Shaping a nanobody against a bacterial carrier domain

The target is a bacterial carrier domain-containing protein, possibly just one domain of it. The site is largely helical, with hydrophobic side chains among charged ones, and takes in neighbouring loops.

Target sequence: MAISSETENRVLRVIAANVAEIMPNVDASAVSIDGRLADYGCNSIDRADIVWKTLEDLQLEIPVVEFSGVSDIRGLTELLCRHLEAR

Starting nanobody (VHH), 122 residues: QVQLQESGGGLVQPGGSLRLSCAASGFPFGDNPMSWVRQAPGEGREWVSYINTRGGRRYYARSVKGRFTIARDNVKNTLYLLMDSLKSDDTAVYYCARPYVEDIEELLIFHWGQGTQVTVSS

Predicted structure:
Amino acid sequence: MAISSETENRVLRVIAANVAEIMPNVDASAVSIDGRLADYGCNSIDRADIVWKTLEDLQLEIPVVEFSGVSDIRGLTELLCRHLEAR
Amino acid sequence: QVQLQESGGGLVQPGGSLRLSCAASGFPFGDNPMSWVRQAPGEGREWVSYINTRGGRRYYARSVKGRFTIARDNVKNTLYLLMDSLKSDDTAVYYCARPYVEDIEELLIFHWGQGTQVTVSS
């Protein structure tokens, strides 16, 4: 199924806002879909915080196995978009 | 060796309450965020709640928010899930999960407990 650019932009904005909330030296506008959370200084704990907050903000309940192999912001964004559009 | 042992499950009527516990050993519990995950019959494992290392950040799945409370005791190395206003849809095996955080390349990996059964039935 095609992912709309509107859904993609919404998800990226939520991820970016949560990166900026948890990483105080990072502006949300600097977060690129082509980056990794580690590129913004996020350690593994920061990454868990960001992902779980993002799931809560988007009101998503995703099977945990679907996060396997997700390594960057694009992969996370695409996963979340698929679930939002499948509602 | 990392060990996670859940307890506190059981049979309860709708509207009832339960407290789940997870005893953790084999890793520095206070340095790790923790999650509760559940698996209903015929479903995949789905996240329920998350708590950061010190307990200041707590997140909940939409289906449980306002009814469940995640908590931790870093002195006793124990994770809790306080479940109120239970519904039949909450029937599942509940797992304590450590987000495994040593692999820089993977976004999320989990180490799981054995699970505890919660059954909500009239």
């Amino acid at each position: 199924m095609a992912i709309s650019s509107e859904t993609e932009n919404r998800v990226l904005r939520v991820i970016a806002a949560n990166v900026a909330e948890i990483m105080p030296n990072v502006d949300a506008s600097a977060v690129s879909i082509d980056g990794r959370l580690a590129d913004y200084g996020c350690n593994s704990i920061d990454r868990a915080d960001i992902v779980w907050k993002t799931l809560e903000d988007l009101q998503l309940e995703i099977p945990v196995v679907e996060f396997s192999g997700v390594s960057d912001i694009r992969g996370l964004t695409e996963l979340l978009c698929r679930h939002l559009e499948a509602r | 060796q990392v060990q996670l042992q859940e307890s506190g499950g059981g049979l309860v009527q709708p509207g009832g309450s339960l407290r789940l516990s997870c005893a953790a050993s084999g890793f520095p519990f206070g340095d790790n965020p923790m999650s509760w995950v559940r698996q209903a019959p015929g479903e995949g494992r789905e996240w329920v709640s998350y708590i950061n290392t010190r307990g200041g950040r707590r997140y909940y799945a939409r289906s449980v928010k306002g009814r469940f409370t995640i908590a931790r005791d870093n002195v006793k190395n124990t994770l809790y899930l306080l479940m109120d206003s239970l519904k039949s849809d909450d029937t599942a095996v509940y797992y304590c999960a450590r987000p495994y955080v040593e692999d820089i390349e993977e976004l999320l990996i989990f180490h799981w407990g054995q699970g505890t059964q919660v059954t909500v039935s009239s």

Numbering runs sequentially along each chain, not by an antibody scheme. At the outset, the nanobody's framework, CDR2 and CDR3 all meet target Trp52. Every structure and every effect on binding here is a computational prediction, not a measurement. Each variant is made from and compared with the parent, the best design so far, which is replaced only when a variant improves on it.

Problem. Is the S35P/Y59V/L108I variant predicted to strengthen or weaken binding?

Solution. It is predicted to weaken it greatly. In the parent, CDR2 Tyr59 lies against target Trp52, Lys53 and Glu56, CDR3 Leu108 meets target Ala48, Val51 and Phe67, and CDR1 Ser35 grazes target Trp52. The variant cannot be placed reliably. Valine lacks tyrosine's reach and proline may disturb the strand, but no single substitution can be blamed.

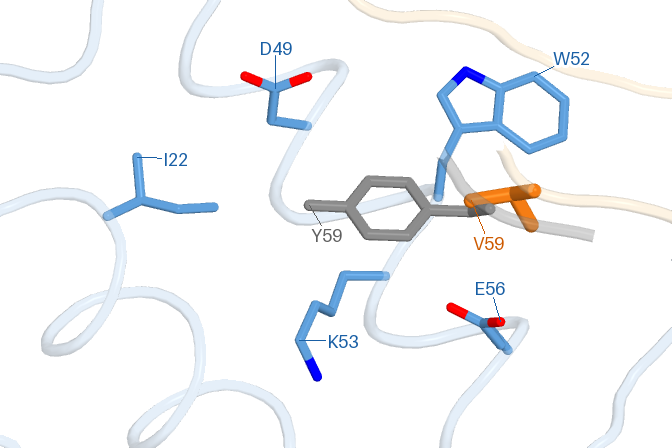
Y59V near target Trp52, Lys53 and Glu56, with the old side chain gray, the new one orange and target residues blue. Here and below, any dashes link polar atoms that lie close in one sampled model; the text goes by what most predictions agree on, which may be fewer bonds.

Problem. Judge the D31M/Y59N/L107F variant: does predicted binding drop?

Solution. Yes, sharply, and no dependable complex emerges. The parent's CDR3 Leu107 nestles among target Leu37, Arg47, Val51, Val70 and Leu76, while CDR1 Asp31 only brushes target Ile45. Phenylalanine may fit leucine's niche poorly, or the small, polar binder Asn59 may be unable to stand in for a ring.

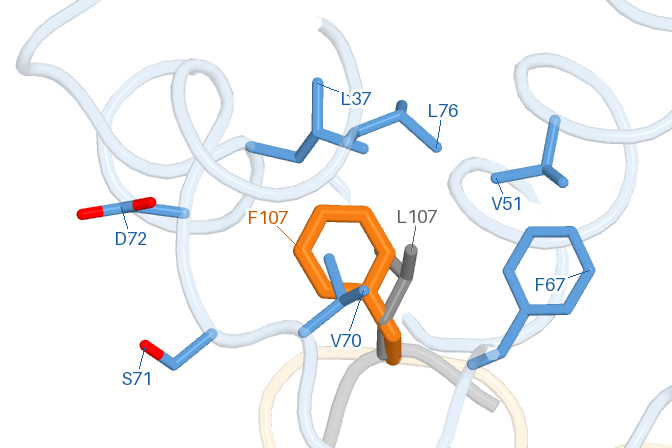
L107F with target Leu37, Val51, Val70 and Leu76.

Problem. Determine whether the P33I variant retains, exceeds or falls short of the parent's predicted binding.

Solution. It falls short. CDR1 Pro33 rests on target Ile45, whereas the variant's placement is uncertain. Isoleucine is also nonpolar, so proline's compact shape or its restraint of the backbone may be what counts.

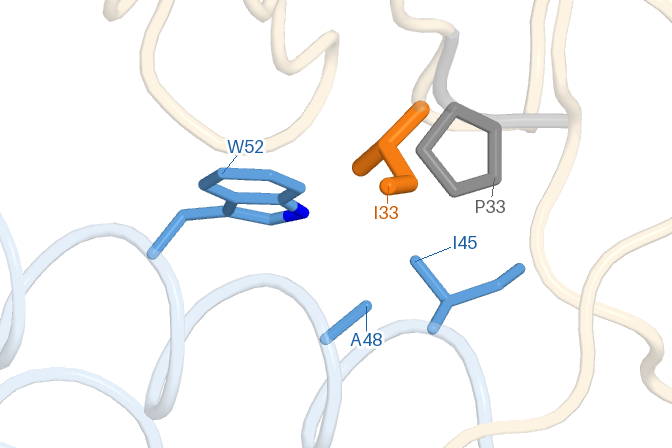
P33I with target Ile45, Ala48 and Trp52.

Problem. Does the P33R/R57Y variant gain or lose predicted affinity?

Solution. It loses a great deal, and its contacts cannot be assigned. A long, charged arginine replaces the proline beside hydrophobic target Ile45. CDR2 also gives up Arg57, whose positive charge lies at the fringe of target Glu21, Ile22 and Asp49. Either change could be a poor chemical match.

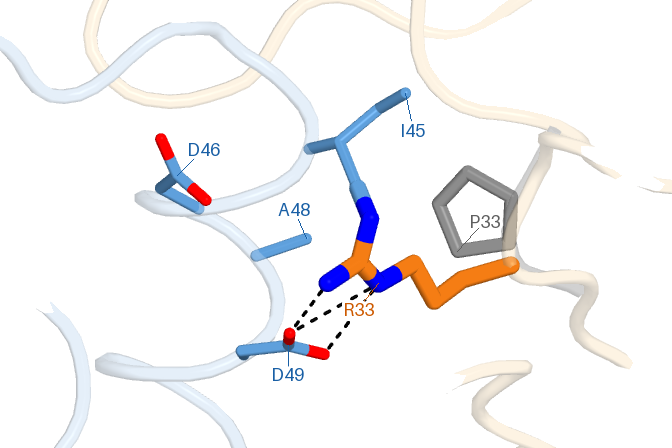
P33R with target Ile45, Asp46, Ala48 and Asp49.

Problem. Is the L108I variant expected to strengthen or weaken binding?

Solution. It is expected to strengthen it, and becomes the parent. Binder Ile108 keeps leucine's contacts with target Ala48 and Val51 but meets Trp52 in place of Phe67. Branching closer to the backbone seems to suit this hydrophobic patch, even though binder Asp103 loses its backbone hydrogen bond to target Arg47. The earlier decline with S35P/Y59V/L108I therefore probably stems from one or both of the other substitutions.

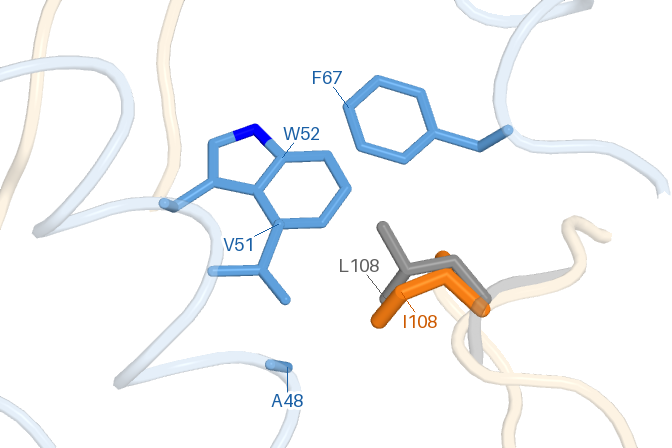
L108I with target Ala48, Val51, Trp52 and Phe67.

Problem. Judge the Y50L variant: does modelled binding drop?

Solution. Yes, steeply. CDR2 Tyr50 presses against target Ala48, Asp49 and Trp52, and hydrogen-bonds to both the side chain and backbone of that aspartate. With leucine, no convincing arrangement is found. Leucine has neither ring nor hydroxyl, which suggests that hydrophobicity alone is insufficient here.

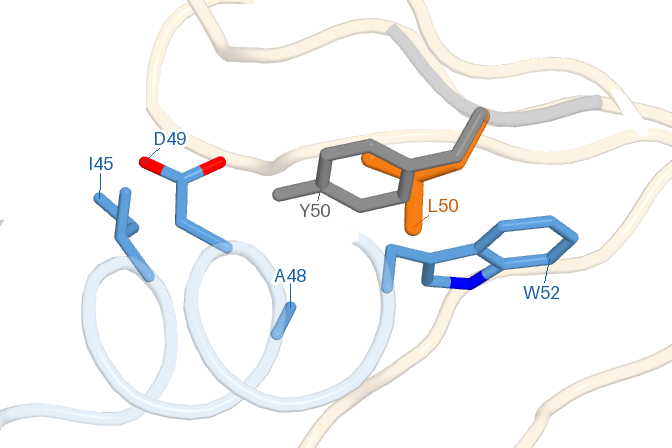
Y50L with target Ala48, Asp49 and Trp52.

Problem. Does the S35F/Y59F/V101Y variant retain, exceed or fall short of the parent's computed binding?

Solution. It falls far short, with no trustworthy placement. Large rings replace binder Ser35, at the edge of target Trp52, and CDR3 Val101, against target Ser44, so crowding is plausible. Binder position 59 loses only its hydroxyl, whose importance this combination cannot establish.

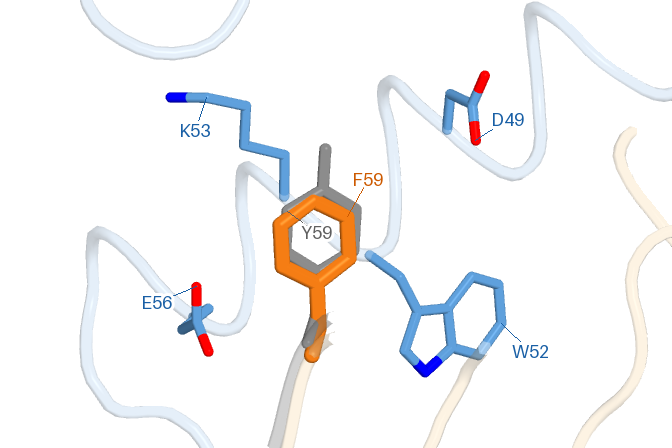
Y59F with target Trp52, Lys53 and Glu56.

Problem. Tell whether the N52K variant gains or loses predicted affinity.

Solution. It loses affinity in the prediction. CDR2 Asn52 makes only glancing contact with target Asp49. Lysine might seem a natural partner for that acid, but the modelled complex is too uncertain to show any pairing. Binder Arg57 already forms a salt bridge with it in this parent, so another positive charge may be unwelcome.

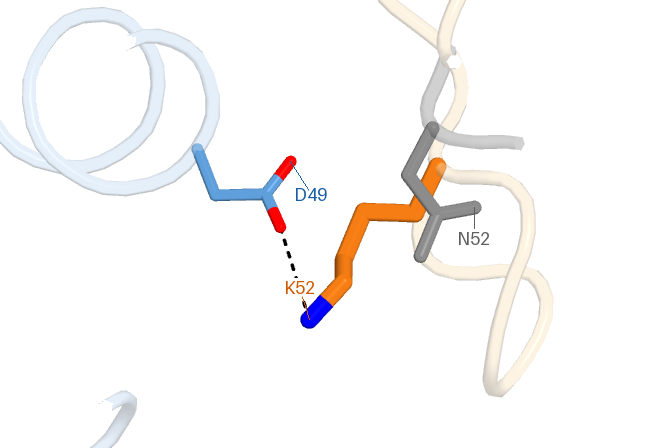
N52K with target Asp49.

Problem. Is the Y59T/I108F variant predicted to strengthen or weaken binding?

Solution. It is predicted to weaken it severely. Binder Tyr59 and Ile108 both touch target Trp52 in the parent, while the variant has no well-defined position. Threonine may cover too little of that surface, and phenylalanine may be too bulky beside target Ala48 and Val51.

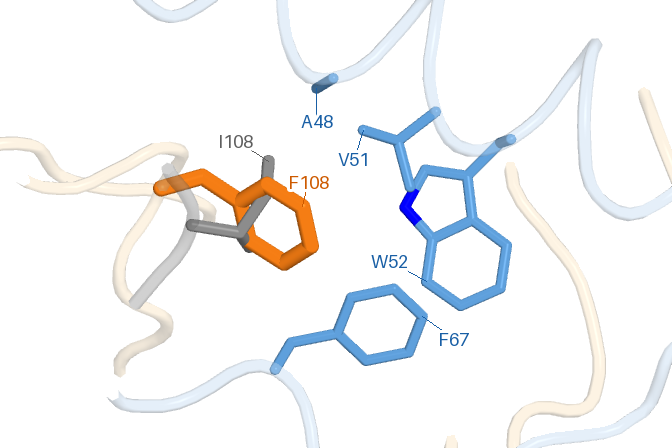
I108F with target Ala48, Val51, Trp52 and Phe67.

Problem. Judge the Y50T/F110I variant: does computed binding drop?

Solution. Yes, by a wide margin, leaving the geometry unresolved. Threonine has a hydroxyl but is probably too short to reproduce binder Tyr50's hydrogen bonds to target Asp49. CDR3 simultaneously loses the Phe110 ring that lies on target Trp52 and Val64, which may add to the cost.

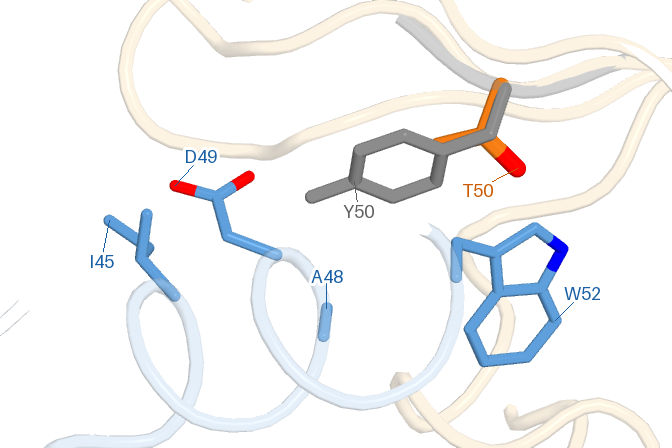
Y50T, with the variant laid onto the parent's pose, near target Ala48, Asp49 and Trp52.

Problem. Determine whether the N52H/R57H/V101K variant retains, exceeds or falls short of the parent's predicted binding.

Solution. It falls far short and cannot be positioned with confidence. Histidine, shorter and mostly neutral, is unlikely to preserve binder Arg57's salt bridge to target Asp49, and also adds bulk at binder position 52. Binder Lys101 may bring an unfavorable charge toward target Arg47. These effects cannot be separated.

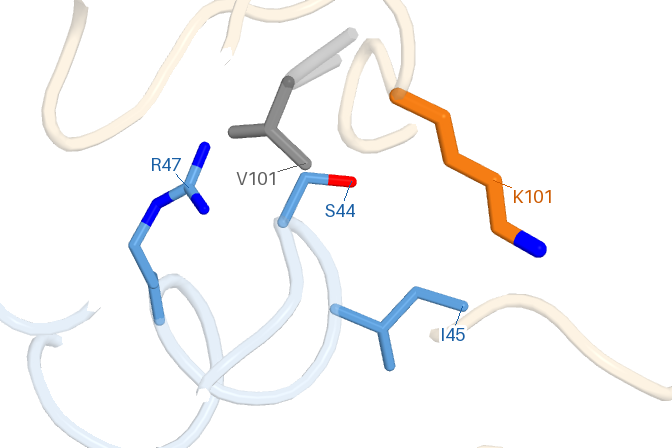
V101K with target Ser44, Ile45 and Arg47.

Problem. Does the D31E/N52Q variant gain or lose modelled affinity?

Solution. Modelled affinity is lower. Binder Gln52 now contacts and hydrogen-bonds to target Asp49, but binder Arg57 loses its salt bridge there, suggesting competition for one partner. Binder Glu31, like aspartate, only skims target Ile45. Elsewhere, binder Val101 reaches target Arg47 and framework Trp47 leaves target Glu56. A new hydrogen bond need not repay what is lost.

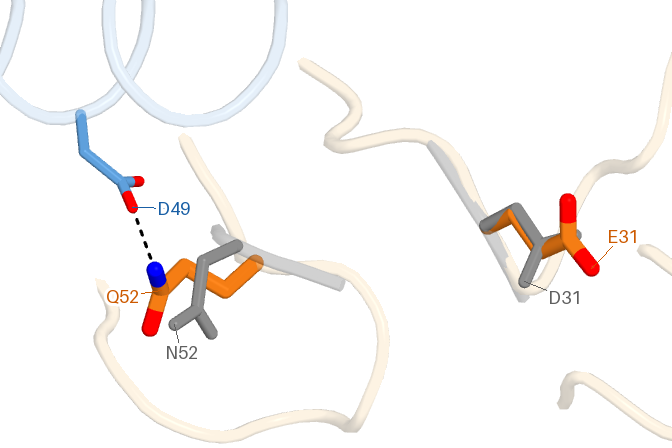
N52Q and D31E, shown with target Asp49.

Problem. Is the I104L/I109Y variant expected to strengthen or weaken binding?

Solution. It is expected to strengthen it, and both CDR3 substitutions pass into the parent. Their own contacts do not explain why. Binder Leu104 stays peripheral to target Arg36 and Arg47, now also brushing Ala38, and binder position 109 has no consistent contact before or after. The effect may be indirect, since binder Arg62 now meets target Gln59 and binder Pro99 meets target Trp52.

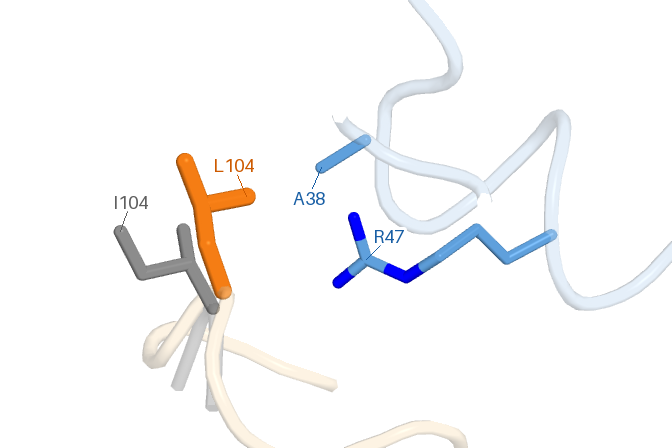
I104L with target Ala38 and Arg47.

Problem. Judge the P99I/V101M/L107G variant: does predicted binding drop?

Solution. No, it climbs greatly, making this the parent. In CDR3, Ile99 keeps the contact with target Trp52, and the longer Met101 extends beyond target Ser44 to Arg47 and Ala48. Binder Gly107 surrenders leucine's hydrophobic contacts and its backbone hydrogen bond to target Val70, merely grazing that region.

Elsewhere, binder Glu46 and Arg57 settle against target Ile62 and Asp49 respectively, while binder Pro33 leaves target Ile45. Methionine's reach and glycine's flexibility may let the loop seat better, though neither is tested alone.

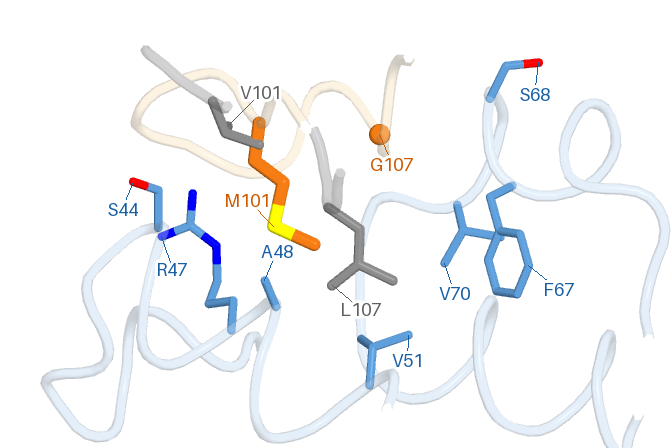
L107G and V101M with target Ser44, Arg47, Ala48, Phe67 and Val70.

Problem. Does the M101F/I108P/F110D variant retain, exceed or fall short of the parent's modelled binding?

Solution. It falls far short. Binder Phe101 adds contacts with target Val51 and Trp52, but binder Pro108 loses target Val51 and the backbone hydrogen bond that isoleucine makes with target Phe67 in this parent, consistent with proline's missing amide hydrogen. Binder Asp110 abandons target Trp52 and Val64, a nonpolar surface ill suited to a charge. Other contacts shift both ways, and the losses appear to dominate.

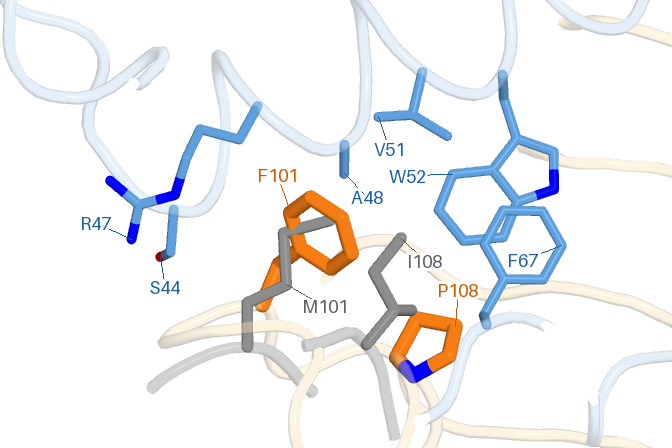
M101F and I108P with target Arg47, Val51, Trp52 and Phe67.

Problem. Tell whether the I99M/E102W/D103Y variant gains or loses computed affinity.

Solution. It loses heavily. Binder Met99 still touches target Trp52, but the backbone hydrogen bonds from CDR3 positions 102 and 103 to target Arg47 disappear, as does binder Trp47's bond to the backbone of target Leu60. Exchanging two acids for large rings may reshape the loop and remove attraction to the arginine.

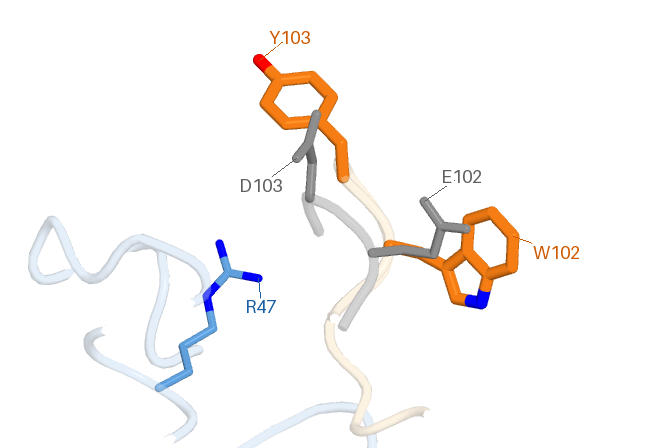
D103Y and E102W with target Arg47.

Problem. Is the I99Y/G107I variant predicted to strengthen or weaken binding?

Solution. It is predicted to weaken it greatly. Yet binder Ile107 recovers target Leu37, Val51, Val70 and Leu76, including the backbone bond to Val70, and binder Tyr99 adds target Ala48 and a hydrogen bond to target Trp52. Binder Pro33 regains target Ile45, while binder Glu46 loses target Ile62. These mostly richer contacts do not explain the result, although loop strain is a possibility.

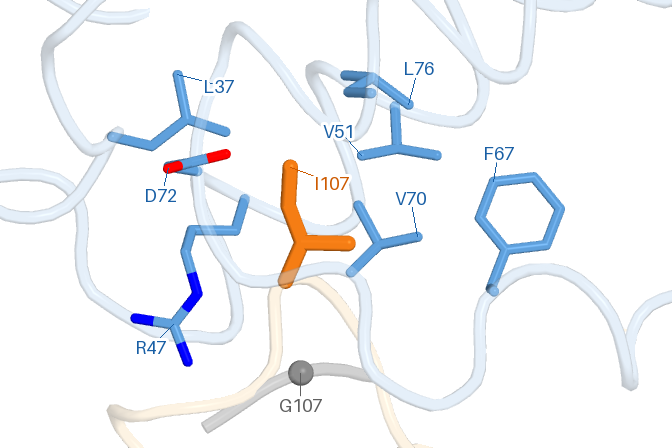
G107I, with the parent laid onto the variant's pose, near target Leu37, Val51, Val70 and Leu76.

The best design overall is P99I/V101M/I104L/L107G/L108I/I109Y, predicted to bind far better than the starting nanobody, with a confidently modelled interface.

Final sequence: QVQLQESGGGLVQPGGSLRLSCAASGFPFGDNPMSWVRQAPGEGREWVSYINTRGGRRYYARSVKGRFTIARDNVKNTLYLLMDSLKSDDTAVYYCARIYMEDLEEGIYFHWGQGTQVTVSS

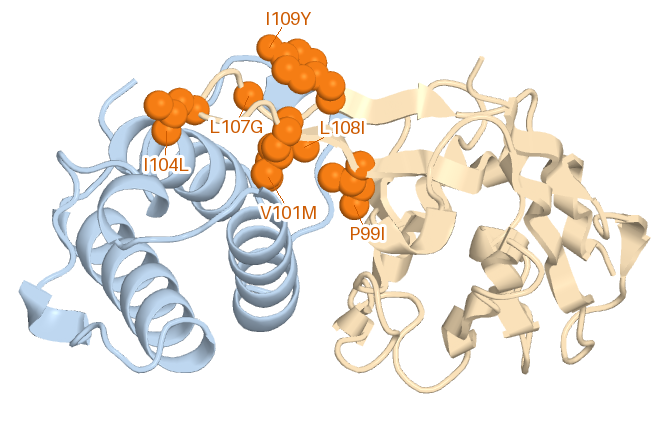
The whole final complex, with the target pale blue, the binder pale orange and side chains that differ from the start as orange spheres.

The predictions favor a binder that surrounds target Trp52 with aromatic and aliphatic side chains, here Trp47, Tyr50, Tyr59, Ile99, Ile108 and Phe110. Single substitutions give the clearest evidence, preferring tyrosine to leucine at binder position 50, isoleucine to leucine at 108, proline to isoleucine at 33 and asparagine to lysine at 52. Every variant replacing binder Tyr59, Arg57 or Phe110 fares much worse, though always alongside other changes.

Around this core, binder Arg57 and Lys65 supply positive partners for target Asp49 and Glu56, and framework Val37 and Trp112, never varied, cover target Val64. In CDR3, the favored combination has methionine at 101, glycine at 107 and acids at 102 and 103, whose backbones hold target Arg47. The predictions argue against lengthening binder residue 52, stripping rings from the core, breaking the backbone bond to target Phe67, or assuming that a filled pocket or an extra hydrogen bond must improve a design.